Client: The target is spermidine N(1)-acetyltransferase: MDAPAVDVSALTDVATLTTPRLRLEPLGIAHIDGVWEGLFDEESIRLTGTRQAFTREAVMRHLESVGVRDDRADWAIIDLATEEYVGEIVLNELEVDDASMNFRIALNPGRLGRGYGTEATHAVLDHAFDRIRLHRVSLDVFSFNPRAQRSYEKAGFRYEGRQRHTLFWDGEWVDSILMSVLSTDERPAH

The starting minibinder is: MTKQQRKRRELAAFFRAGFELMREIVENGIEISPEVREILQEIGDRAFTHAIDHPEYPFVFVEL

The two are predicted to dock like this:
Amino acid sequence: MDAPAVDVSALTDVATLTTPRLRLEPLGIAHIDGVWEGLFDEESIRLTGTRQAFTREAVMRHLESVGVRDDRADWAIIDLATEEYVGEIVLNELEVDDASMNFRIALNPGRLGRGYGTEATHAVLDHAFDRIRLHRVSLDVFSFNPRAQRSYEKAGFRYEGRQRHTLFWDGEWVDSILMSVLSTDERPAH
Amino acid sequence: MTKQQRKRRELAAFFRAGFELMREIVENGIEISPEVREILQEIGDRAFTHAIDHPEYPFVFVEL
């Protein structure tokens, strides 16, 4: 069986995706305020193991540059009802010969627990397998973030392993949980 | 350590060294050609994105 041929054009020209409550539109400079707000939330900092100090200029340059890359797709998640920024969702670390990418999602303060993460993840996985033609999407999540792990499970990610003590945070050792979903997996209806 | 995790660490080390070099350029007033400046700015842009993607591997940013 041959590996799927990755369609890099879907990464160069990132499509807007729509779900019942959300619009996932290409991430760019227009989203700077939402991205900036999310970087300084204390719970988000903990859940991602963030040790990096950011400047607004660095974030602006990041947002200006991601749209011209052909090895990633970055979306802003927008609430259709309010037009408010909910967070961002990303496919990165393309391995074209293996038809695989890494997955990341970050929701801003006050947006957790409403199913937005699972809803956006379903849309991105459909797109990843149908349009980009990936075979594998993977992620790692820290063990103190069981909400995210559960959300990934609801979207069809499967447990692959647990790496012990990959992060030391606030006096505690934290594990990394590895998960993935394959194009051939049966995923929950959405 | 997965292959992806190793690559993340290696890229972080590369970007750290690159920013140290950029710091030397700025601090010593070293003139660089437009072509070299463009290359260094592209490396810097990728480093900013890497820091967003993997904030557990920090480095100090430098701007030319």

Consultant: All structures and binding effects here are predictions, not measurements, and may be mistaken.

Client: The first step mutates the binder's T to K at position 49. What happens?

Consultant: Computed binding goes down sharply. T49, in the binder's second helix, rests against the target's H62 and hydrogen-bonds to it. With K, no reliable bound arrangement emerges. A long, positive side chain may fit poorly near the target's R69 and R72.

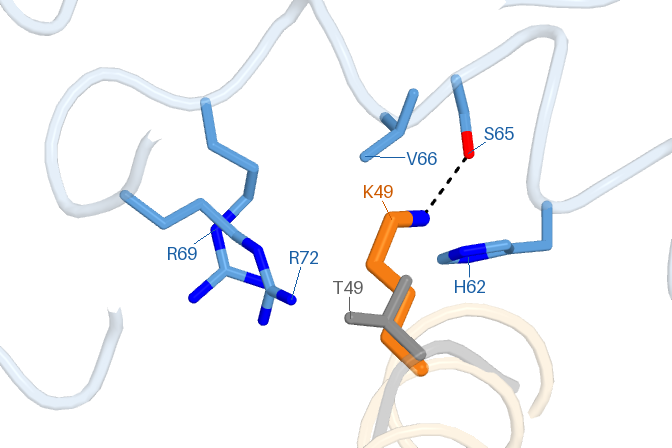
T to K at position 49 is shown near target H62, R69 and R72, with the old side chain gray, the new one orange and target residues blue. The close-ups each come from a single predicted structure, whose polar contacts are dashed; the text goes by what most predictions agree on, which may be fewer bonds.

Client: What about Q to R at position 4?

Consultant: This design is predicted to bind more tightly and becomes the best design so far. Q4, in the first helix, hydrogen-bonds to the target's E93. R forms a salt bridge with E93, lies along M101 and N102, and hydrogen-bonds to S100, S138 and the E93 backbone. Its reach and charge probably outweigh having the target's positive R136 nearby.

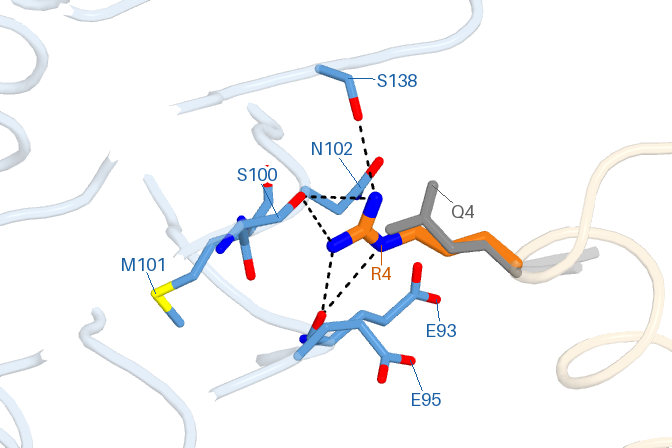
Q to R at position 4 is shown with target E93, S100, M101, N102 and S138.

Client: Keeping R4, what does E to R at position 42 do?

Consultant: Computed binding is essentially unchanged, so E42 stays. Neither side chain makes lasting contact with the target from this spot in the second helix, which may be why reversing the charge matters so little.

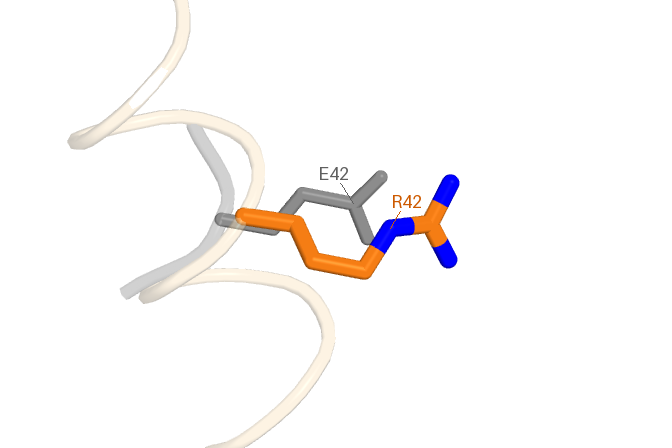
E to R at position 42 is shown, with no target residue close enough to draw.

Client: And F to H at position 59?

Consultant: That is expected to be a weaker binder than the best design so far. F59, in the binder's closing loop, only grazes the target's A53, and H has no steady partner. So slight a contact hardly explains the loss; the more hydrophobic ring might help organize the loop.

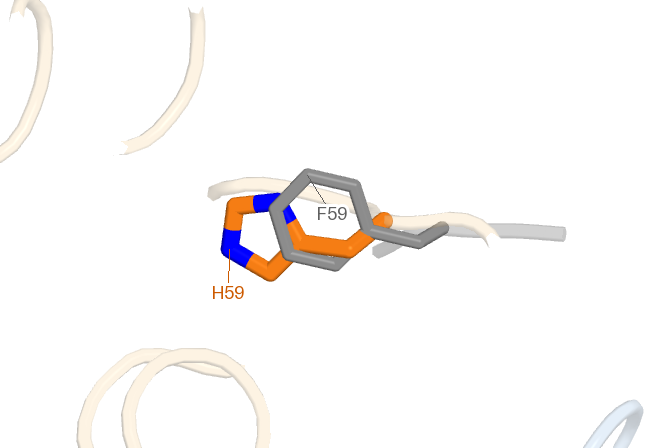
F to H at position 59 is shown, with no target residue within drawing range.

Client: How does F to K at position 61 fare?

Consultant: It is predicted to bind more weakly. F61, in the same loop, sits against the target's A53, whereas K only brushes A53 and R51. The binder's F48 also loses touch with target F54 and V59, though other contacts form. A hydrophobic ring seems to seat this region better than a flexible, charged chain.

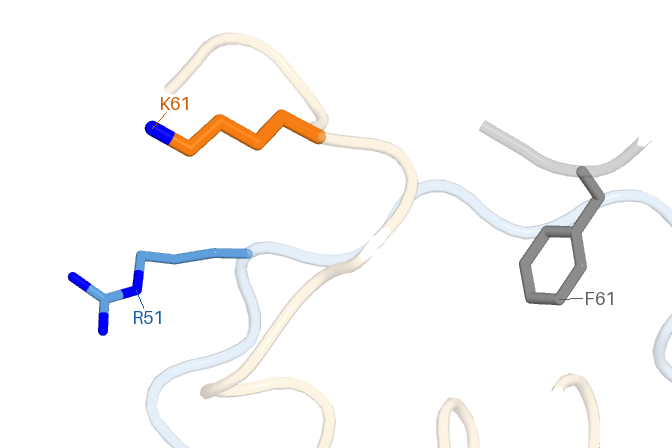
F to K at position 61 is shown near target R51, with the old binder overlaid on the new pose.

Client: What comes of D to L at position 53?

Consultant: Computed binding falls steeply. D53, at the end of the second helix, forms salt bridges with the target's R72 and R104 and a hydrogen bond with N92. With L, the complex has no dependable predicted arrangement. L is similar in size but nonpolar, so it probably leaves those charged groups without a partner.

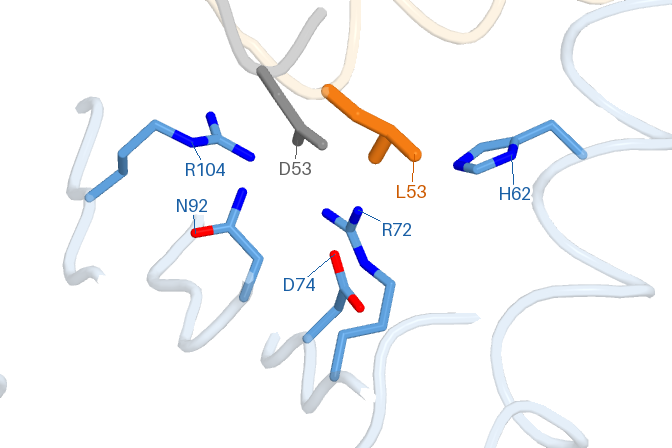
D to L at position 53 is shown among target R72, N92 and R104.

Client: The next step is T to Y at position 49. How does it compare?

Consultant: It is expected to be a much weaker binder. Y trades T's hydrogen bond with the target's H62 for bonds to S65 and the V66 backbone, and presses against H62, V66, R69 and R72. Meanwhile, the binder's D45 loses its salt bridge to target R61. Given the result with K, a large side chain here may push the helix out of place, whatever contacts it adds.

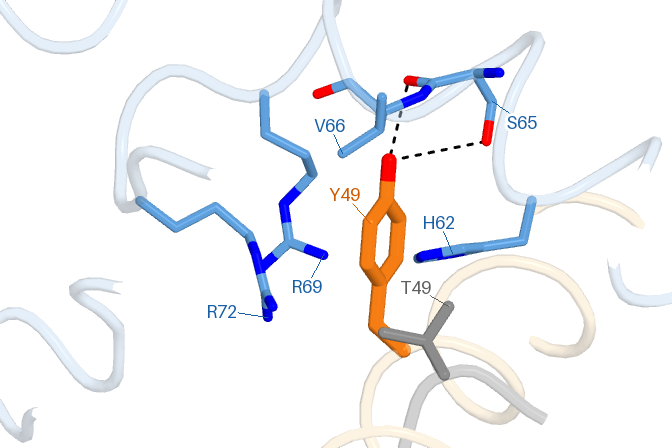
T to Y at position 49 is shown beside target H62, S65, V66, R69 and R72.

Client: What about R to Y at position 4?

Consultant: Computed binding goes down a long way. Y merely leans on the target's E95, giving up R's salt bridge to E93 and its hydrogen bonds to S100 and S138. A rigid, neutral ring apparently cannot replace a slender, positive side chain in this polar site.

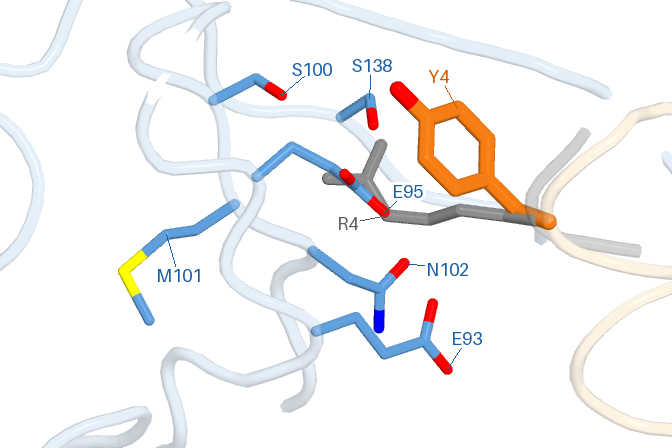
R to Y at position 4 is shown with target E93, E95, S100 and S138.

Client: And F to D at position 61?

Consultant: The design is predicted to bind more weakly. D loses F's contact with the target's A53 and finds no lasting replacement, and the binder's F48 again parts from target F54 and V59. Since both charges fare poorly, losing the hydrophobic ring is the likely common cause.

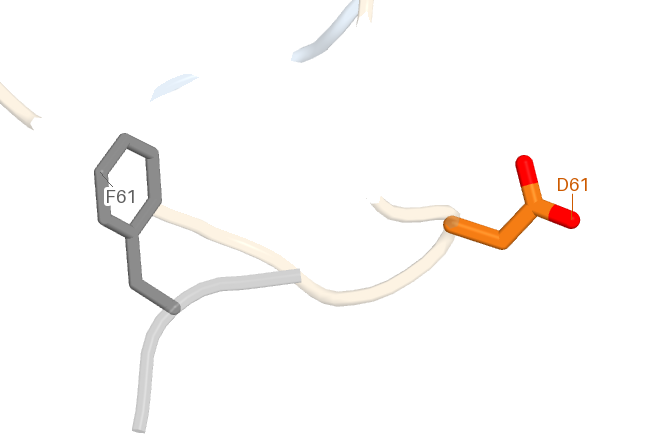
F to D at position 61 is shown with the old binder overlaid on the new pose and no target residue near enough to draw.

Client: What does D to Q at position 53 do?

Consultant: Computed binding drops heavily, and no trustworthy bound structure appears. Q can hydrogen-bond, but it is longer than D and cannot form salt bridges with the target's R72 and R104. Polarity alone seems insufficient.

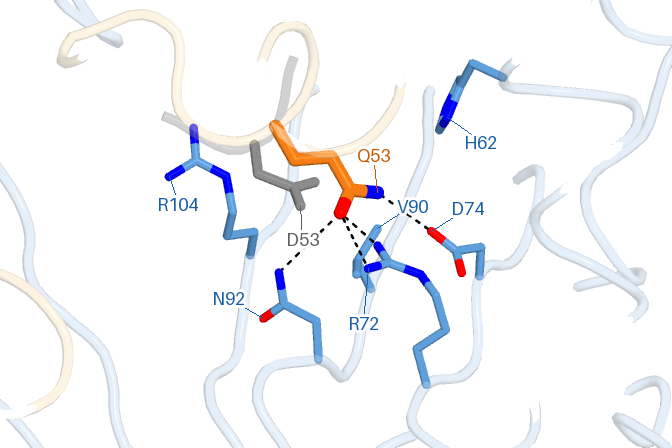
D to Q at position 53 is shown near target R72, N92 and R104.

Client: How about H to F at position 50?

Consultant: Computed binding goes up, making this the best design so far. Neither H nor F steadily touches the target from this position in the second helix, although the binder's nearby I52 gains contact with target L39. The effect may be indirect, perhaps through how the helix sits, but the contacts do not establish a cause.

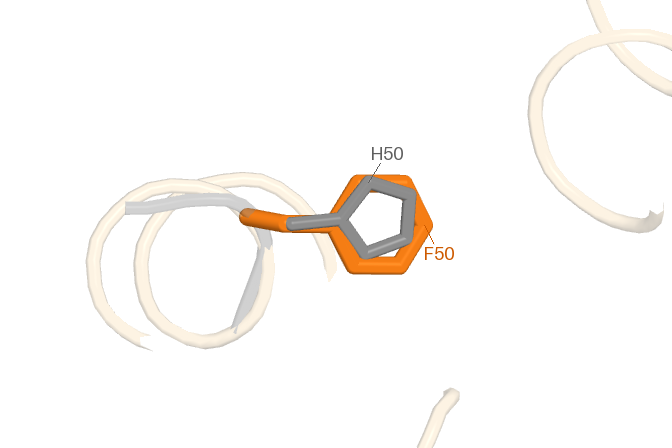
H to F at position 50 is shown, with no target residue close enough to appear.

Client: With R4 and F50 in place, what about F to E at position 19?

Consultant: It is predicted to bind about as tightly as before, so F19 stays. This position in the first helix has no persistent target contact with either side chain, which fits the lack of effect.

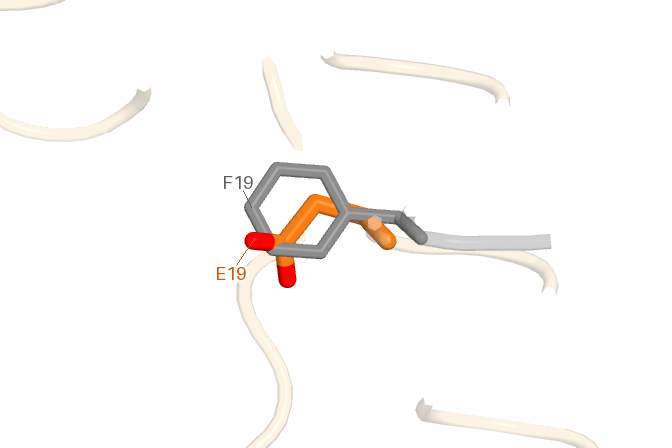
F to E at position 19 is shown, with no target residue nearby to draw.

Client: What happens with D to Q at position 53, now alongside F50?

Consultant: It is expected to be a far weaker binder than the best design so far. This time Q hydrogen-bonds to the target's R72 and D74, with a backbone-mediated bond to R104. But D's salt bridges and its bond to N92 are gone, and the binder's I52 shifts from target L39 to F54. Neutral hydrogen bonds appear to be a poor substitute for charge pairing.

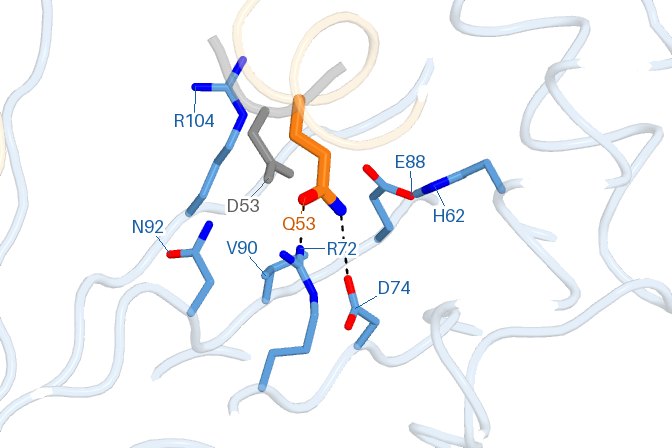
D to Q at position 53 is shown with target R72, D74, N92 and R104.

Client: And R to Q at position 4?

Consultant: Computed binding goes down. Restoring the starting residue removes the salt bridge to the target's E93 and the hydrogen bond to S138, leaving only glancing contact with those residues, M101 and N102. This suggests that R still matters with F50 present.

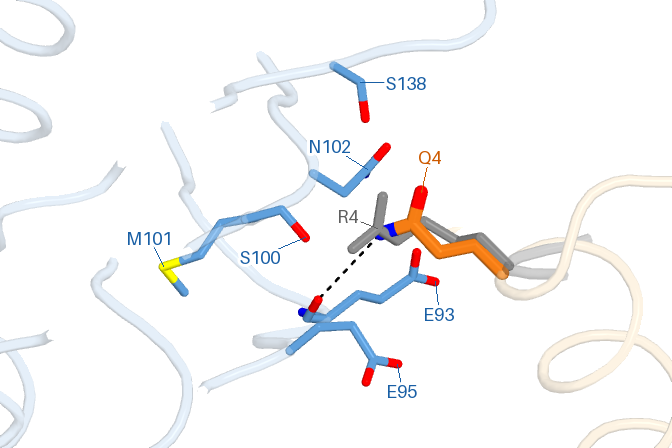
R to Q at position 4 is shown beside target E93, M101, N102 and S138.

Client: What about D to A at position 53?

Consultant: That design is predicted to bind much more weakly. The small methyl group hardly reaches the target's N92 and R104, and D's salt bridges and hydrogen bond disappear. Small, hydrophobic and polar replacements all lose heavily, pointing to the negative charge as the key feature.

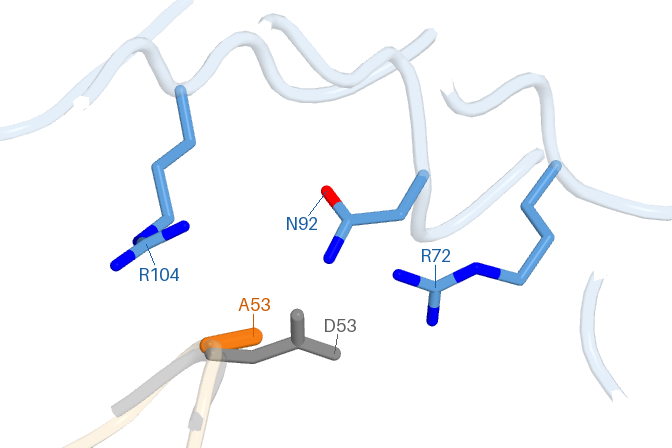
A close-up shows D to A at position 53 with target R72, N92 and R104.

Client: Which design is best overall?

Consultant: The one carrying two mutations, Q to R at position 4 and H to F at position 50. It is predicted to bind far more tightly than the starting design, and its interface is modelled with confidence: MTKRQRKRRELAAFFRAGFELMREIVENGIEISPEVREILQEIGDRAFTFAIDHPEYPFVFVEL

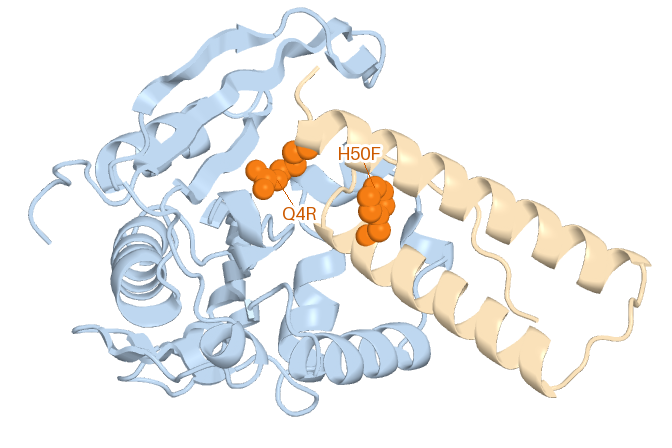
The final complex shows the target in pale blue, the binder in pale orange and the side chains that differ from the start as orange spheres.

Client: So what does this target want from a binder?

Consultant: The predictions favor complementary charges on both helices. On the first, they favor a long, positive R at position 4, reaching the target's E93 and S138. The binder's K3, K7 and R8 also pair with target D98, E95 and E93/D140, respectively, though their individual importance is untested.

On the second helix, they favor a negative D53 facing the target's R72 and R104, and a small, polar T49 against H62. The binder's D45 pairs with target R61, while F48 and I52 provide hydrophobic contact around target F54, V59 and L39. F is also preferred at binder positions 50, 59 and 61, although only F61 steadily touches the target.

The predictions argue against removing the charge at binder positions 4 or 53, putting a large side chain at 49, or a charged one at 61. Extra contacts at one position may not help if they disturb the rest of the interface.